The surface that this binder covers on its target, an arginase family protein, consists mostly of loops. One loop offers exposed backbone groups for hydrogen bonding, while aromatic side chains and an acidic stretch near the N-terminus provide further footholds. The binder is an 80-residue miniprotein that meets this surface with four strands and their adjoining loops. All structures and outcomes described here are predictions, with no binding measurements behind them.

Target sequence: MPFHQDERLPDGALPLPGDAVTPDLPDGDLWRRLNALYDDVAGEVARRIDAGERPTVVSGDCLMALPVLAGAQRAGADPSVIWFDAHGDAHTPASSTSGYVGGMALRFALGEAPRALGLDLRPLPEERVTLVDARDLDPAEAEYLASAAIRRTTVAEAAAPEGPVVLHVDLDVIDAGELPGLLFPVSGGPSRDEVVAAVRRVLDSGQVVAFDVACPWHPGQDNDNRARLLAEITG

Starting binder sequence: MSLERLDELERRAREAFREFLRRYLRERGLDVDDVRILIFRSISRSGYRLYAKTPDDYIVRGELKRDGTFRVRIDPLYVE

Structure prediction before any mutation:
Amino acid sequence: MPFHQDERLPDGALPLPGDAVTPDLPDGDLWRRLNALYDDVAGEVARRIDAGERPTVVSGDCLMALPVLAGAQRAGADPSVIWFDAHGDAHTPASSTSGYVGGMALRFALGEAPRALGLDLRPLPEERVTLVDARDLDPAEAEYLASAAIRRTTVAEAAAPEGPVVLHVDLDVIDAGELPGLLFPVSGGPSRDEVVAAVRRVLDSGQVVAFDVACPWHPGQDNDNRARLLAEITG
Amino acid sequence: MSLERLDELERRAREAFREFLRRYLRERGLDVDDVRILIFRSISRSGYRLYAKTPDDYIVRGELKRDGTFRVRIDPLYVE
């Protein structure tokens, strides 16, 4: 799904094999466009789960976790989420100073979304979230997470929680020195191989009902490494 | 493109967006000094994207393209 929010990615931004059929978004504001995109994704995710598949969605941002979660719920799963990210994605509209909605994705999944987000997503309880890494937190995010029931773990120790799981991987969890061209790079993180190993360990649990990968990167850089990384994670 | 050109385009993007915000907020009796601007190169690599949240809970999304085109979109952020 070649989108960052409501913005279509240029060709080759997601170096994946195979055909991609993507919607044209309606004219209108951010929420009208996202609501159309997210309803389409949630429907496709639900249809594939109902068919006995484990859908995998690759996109340009972490907001895509929302329709993936909603699709799993439509298919009758009551999933938890395990969330790999160098960031918290734990701002609300109130706590954000910039209004960048990509930094709010986790809190939207918990029900703290703007009214204009029309996605039919049953909010997850905090206990159903495992946040992996999250080494780069703004003060408001750190304060929230310190008292939240969200489970915190490292890439090295990450494991699927009990029951059906949606796996979310933001590739910026990988140390920025090993993955150039990220929109919001963070140094001092786990290696590419450590992240791949942890993601494969969660997938191999057999508990993952849907999987989404966020590639928040500028196109046209390091394409061979990016293609290999995506093949290793999604293969 | 040289690093000098990228720096100049970024500065122009920030200036244009701040000027827009000043006019927009002034018409609503709000102060631009309280608004933080996030800026990064657009994913399409055609320019810069800019984000700001207004004190009355709107997101302002700007884009300055390399050809000088400047667009702004304004969307609500109210939770309830």

Each variant is made from, and compared with, the parent sequence, meaning the best design so far. All edits are to the binder.

K53E, in the second strand, makes predicted affinity fall sharply. The parent's lysine hydrogen-bonds to the backbone of target P93, A94 and S96, and its own backbone pairs with target S98. The variant cannot be placed confidently on the target. Backbone carbonyls suit an ammonium group, so a carboxylate, which cannot donate to them, is probably a poor substitute.

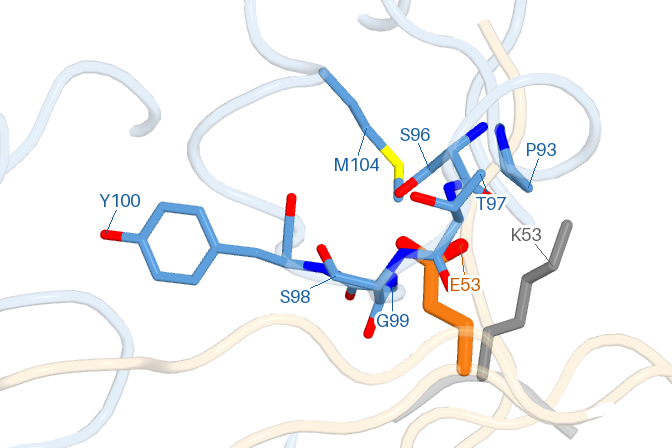
K53E, overlaid on the parent's pose near target P93, S96 and S98, with the old side chain gray, the new one orange and target residues blue. These views use one predicted model apiece and draw its polar contacts as dashes; the text follows the consensus of the predictions, so the two can differ.

K53S/D75I is far inferior by the score and has no reliable pose. Serine is probably too short to replace the lysine, while isoleucine cannot make the side-chain hydrogen bond that binder D75, in the fourth strand, forms with the backbone of target L30. The two effects cannot be separated.

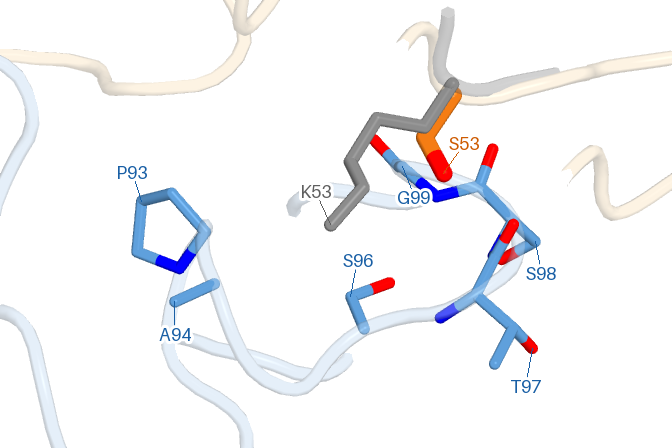
K53S, overlaid on the parent's pose near target P93, A94 and S96.

R36K leaves predicted affinity essentially unchanged. Either long, basic side chain at this loop position rests against target T97, and the parent sequence keeps its arginine.

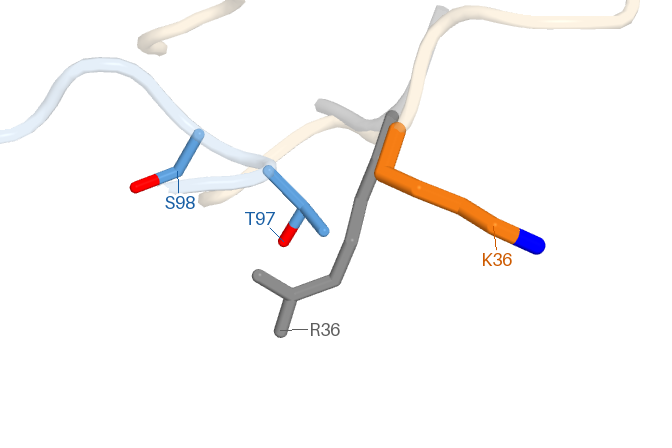
R36K beside target T97 and S98.

With R36H, predicted affinity rises. Histidine lies against target S98 as well as T97, suggesting that its compact ring fits this loop more closely. Elsewhere, the backbone of binder E80 gains a hydrogen bond to target R115. The edit is carried forward.

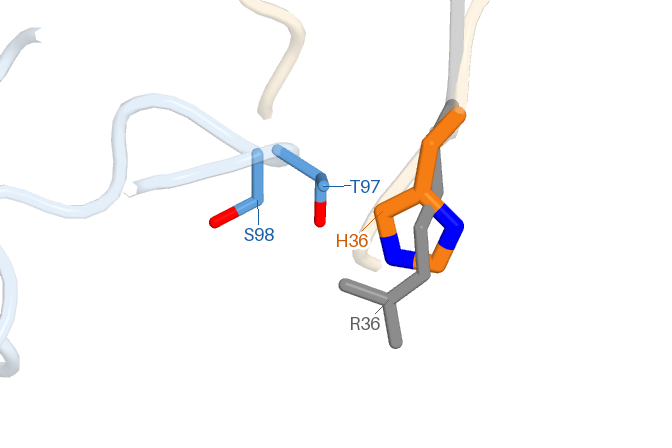
R36H beside target T97 and S98.

E80Q, at the binder's C-terminus, is inferior by the score. Glutamine holds no steady contact, and the backbone hydrogen bonds from binder positions 78 and 80 to target R115 disappear. Binder Y78 also replaces V79 against target P93. Removing the charge may shift the whole tail.

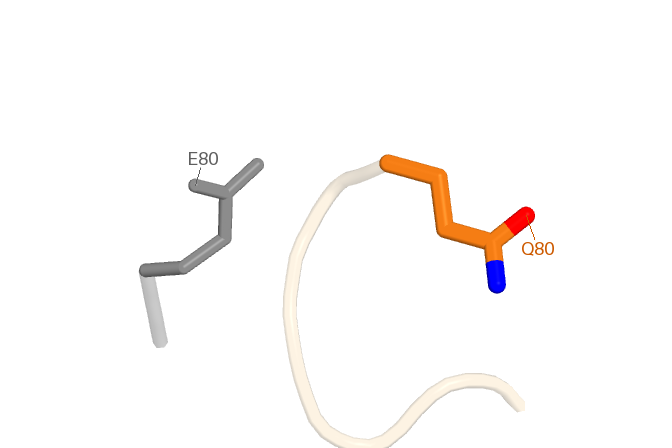
E80Q, with the parent binder overlaid on the variant's pose and no target residue near enough to draw.

I43P, in the loop after the first strand, is superior by the score and joins the parent sequence. Proline keeps isoleucine's contacts with target H4 and L183 but gives up L9. Binder R41 gains a hydrogen bond to target H218, although binder I59 and Y78 lose contacts. A stiffer loop could account for the improvement.

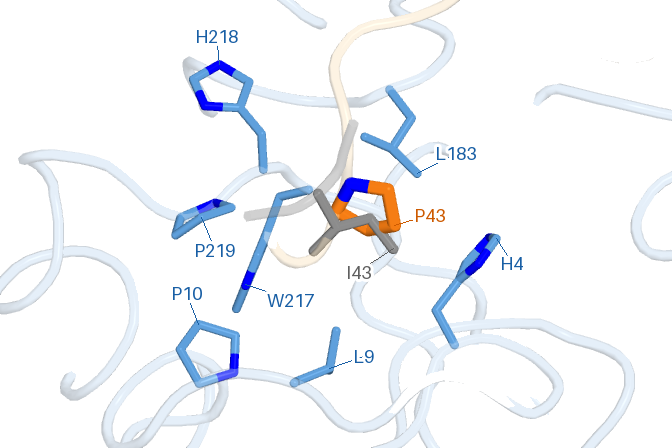
I43P among target H4, L9, L183 and H218.

P43L/S44A scores about level with the parent sequence and is not retained. Leucine touches target P216 and H218 in addition to H4 and L183, and alanine settles against target E7, which serine only grazes. The extra packing may merely offset the loss of proline's rigidity.

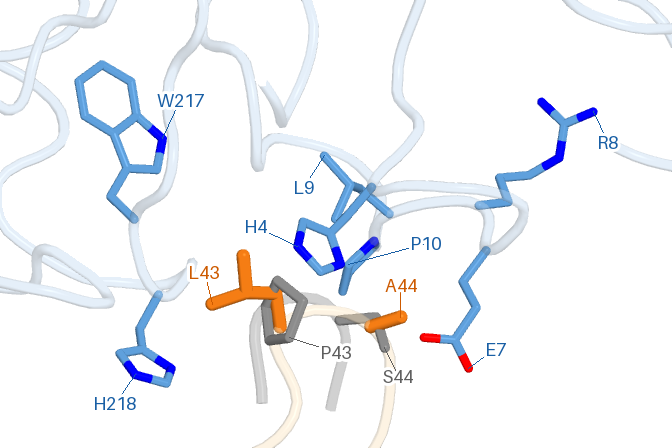
P43L/S44A near target H4, E7 and H218.

Predicted affinity falls steeply with P76I, in the fourth strand. The parent's proline hydrogen-bonds through its backbone to target W31, whereas the variant has no dependable pose. Isoleucine also has a backbone carbonyl, so proline's contribution may be to hold that group in position.

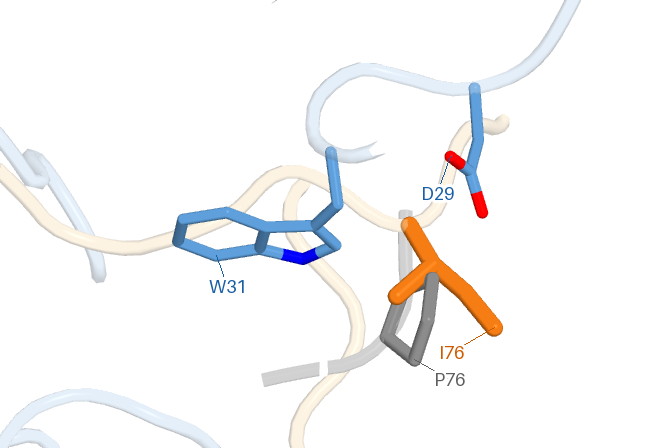
P76I, overlaid on the parent's pose near target D29 and W31.

R61T, in the third strand, makes little difference to the score and is not adopted. Threonine loses arginine's salt bridge to target D6 and its contact with target L30. New contacts from binder Y78 to target P93 and A94, and from binder V79 to target A116, may compensate.

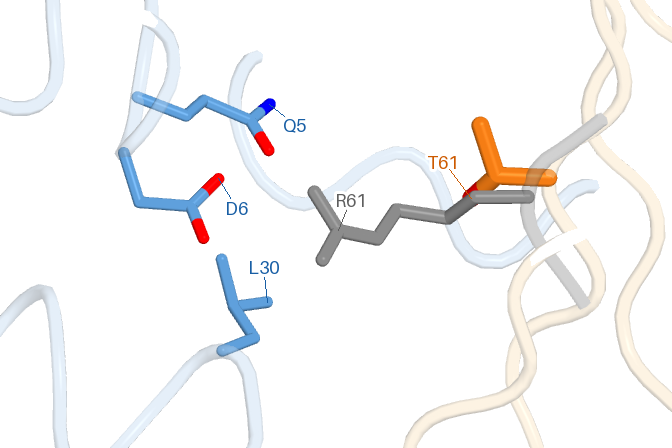
R61T beside target Q5, D6 and L30.

The L77K variant is far inferior by the score. In the parent sequence, this leucine of the C-terminal loop nestles against target P93 and M104. No confident placement emerges with lysine, plausibly because a charge is costly to bury against these nonpolar partners.

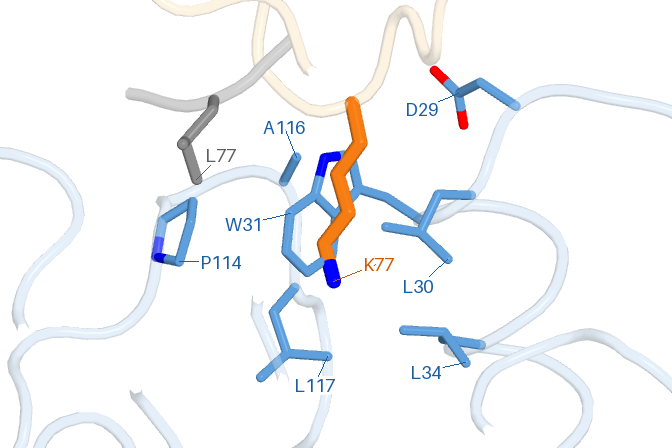
L77K, overlaid on the parent's pose near target L30, W31 and P114.

L38P brings a large fall in predicted affinity. Leucine reaches from the first strand to target S98, Y100 and F184, but proline retains only S98. Besides losing both aromatic partners, it lacks an amide hydrogen and may distort the strand.

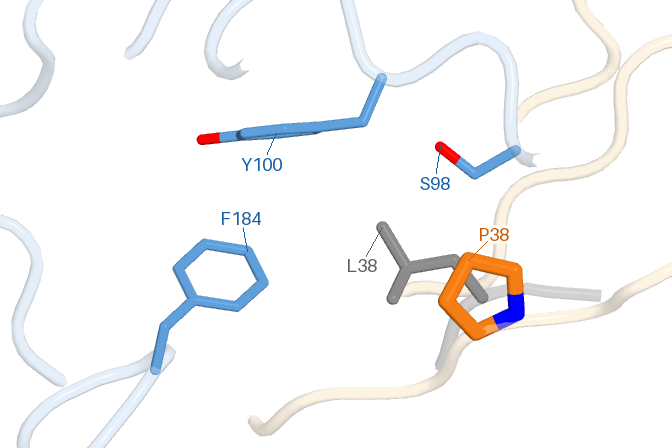
L38P facing target S98, Y100 and F184.

Y51P, in the second strand, is much inferior by the score. Proline still touches target Y100 but loses tyrosine's hydrogen bond to target Q5. On the neighboring strand, binder F40 loses its contact with target L183 and binder R41 its hydrogen bond to target H218, suggesting a disturbance across the sheet.

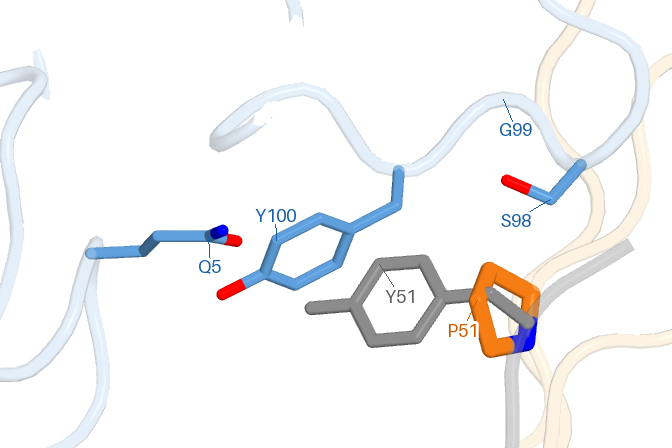
Y51P near target Q5, S98 and Y100.

With H36M, predicted affinity falls a long way. Histidine lies against target T97 and S98, while the methionine variant cannot be positioned with confidence. Flexibility alone is an unlikely cause, since arginine and lysine are tolerated; the position may need a polar side chain.

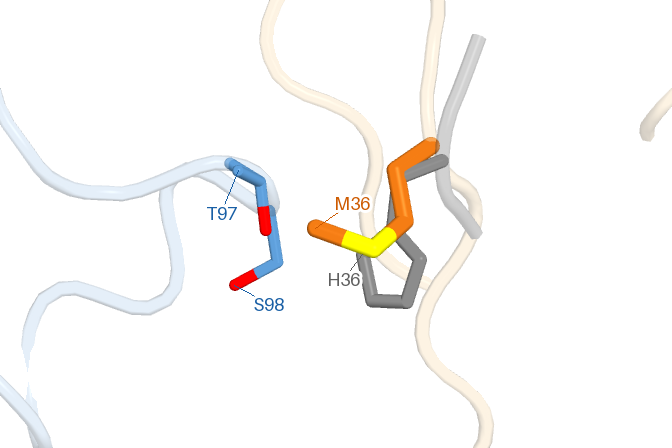
H36M, overlaid on the parent's pose beside target T97 and S98.

S44V/V79P is superior by the score, and both loop edits are kept. Valine, like serine, only brushes the target around E7 to P10 and P219. Binder position 79 moves from target P93 to W31 and A116, while binder Y78 takes up contact with target P93. Proline against a tryptophan ring is a favorable pairing and may explain the gain, but neither edit is tested alone.

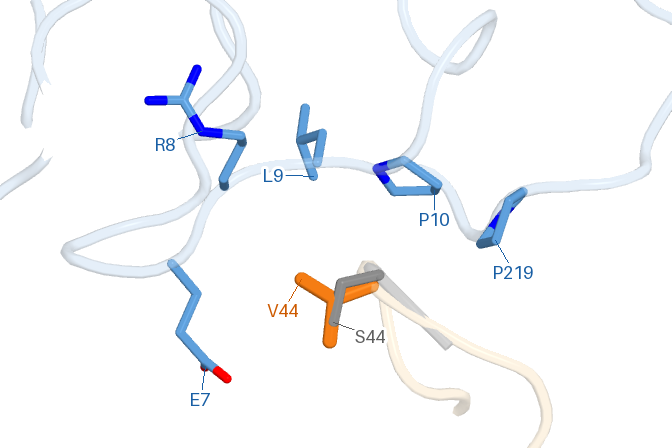
S44V near target E7, R8, L9, P10 and P219.

Y51F holds predicted affinity about steady, and the parent sequence stands. Phenylalanine loses the hydrogen bond to target Q5 but preserves packing against target S98 and Y100. Taken with Y51P, this suggests that the ring and a regular strand matter more than the hydroxyl.

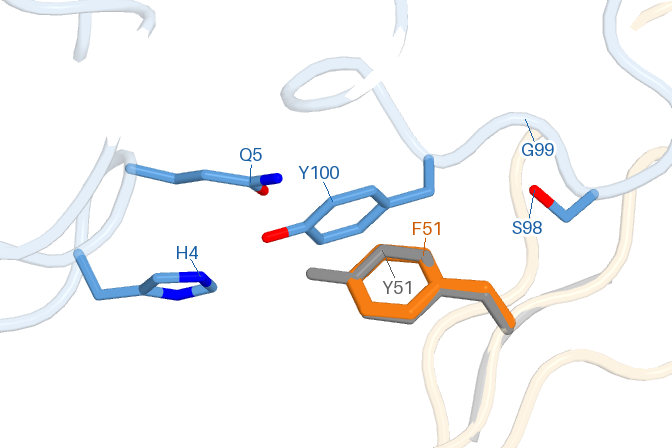
Y51F near target Q5, S98 and Y100.

The best design overall carries R36H/I43P/S44V/V79P. It is far superior to the start by the score, and its interface is predicted with confidence.

Final binder sequence: MSLERLDELERRAREAFREFLRRYLRERGLDVDDVHILIFRSPVRSGYRLYAKTPDDYIVRGELKRDGTFRVRIDPLYPE

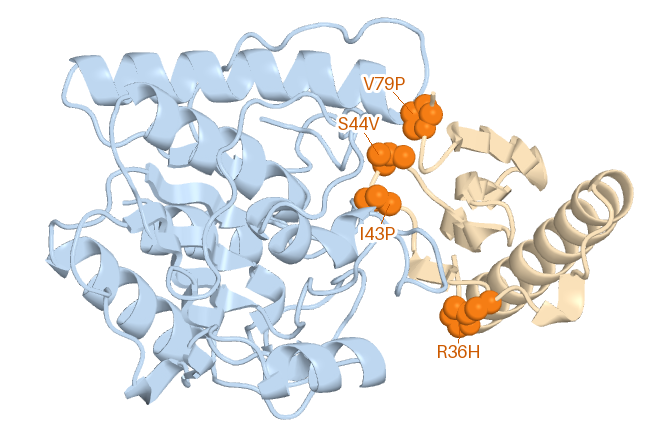
The final complex, with the target pale blue, the binder pale orange and side chains that differ from the start as orange spheres.

The predictions favor a binder whose strands grip the target loop from P93 to Y100. Binder A52 and K53 pair with the backbone of target S98, and the lysine supplies a long, positive donor for nearby carbonyls. Hydrophobic binder residues L38 and F40 cover target Y100 and F184, supported by either tyrosine or phenylalanine at binder position 51.

Around this core, the favored binder has histidine at 36, proline at 43 and 76, and a nonpolar leucine at 77, with valine at 44 and proline at 79 favored as a pair. The salt bridge from binder R61 and the hydroxyl of binder Y51 each appear dispensable. The changes to avoid are an acidic or, probably, short side chain at 53, proline at strand positions 38 and 51, methionine at 36, isoleucine at 76, lysine at 77 and, less severely, glutamine at 80.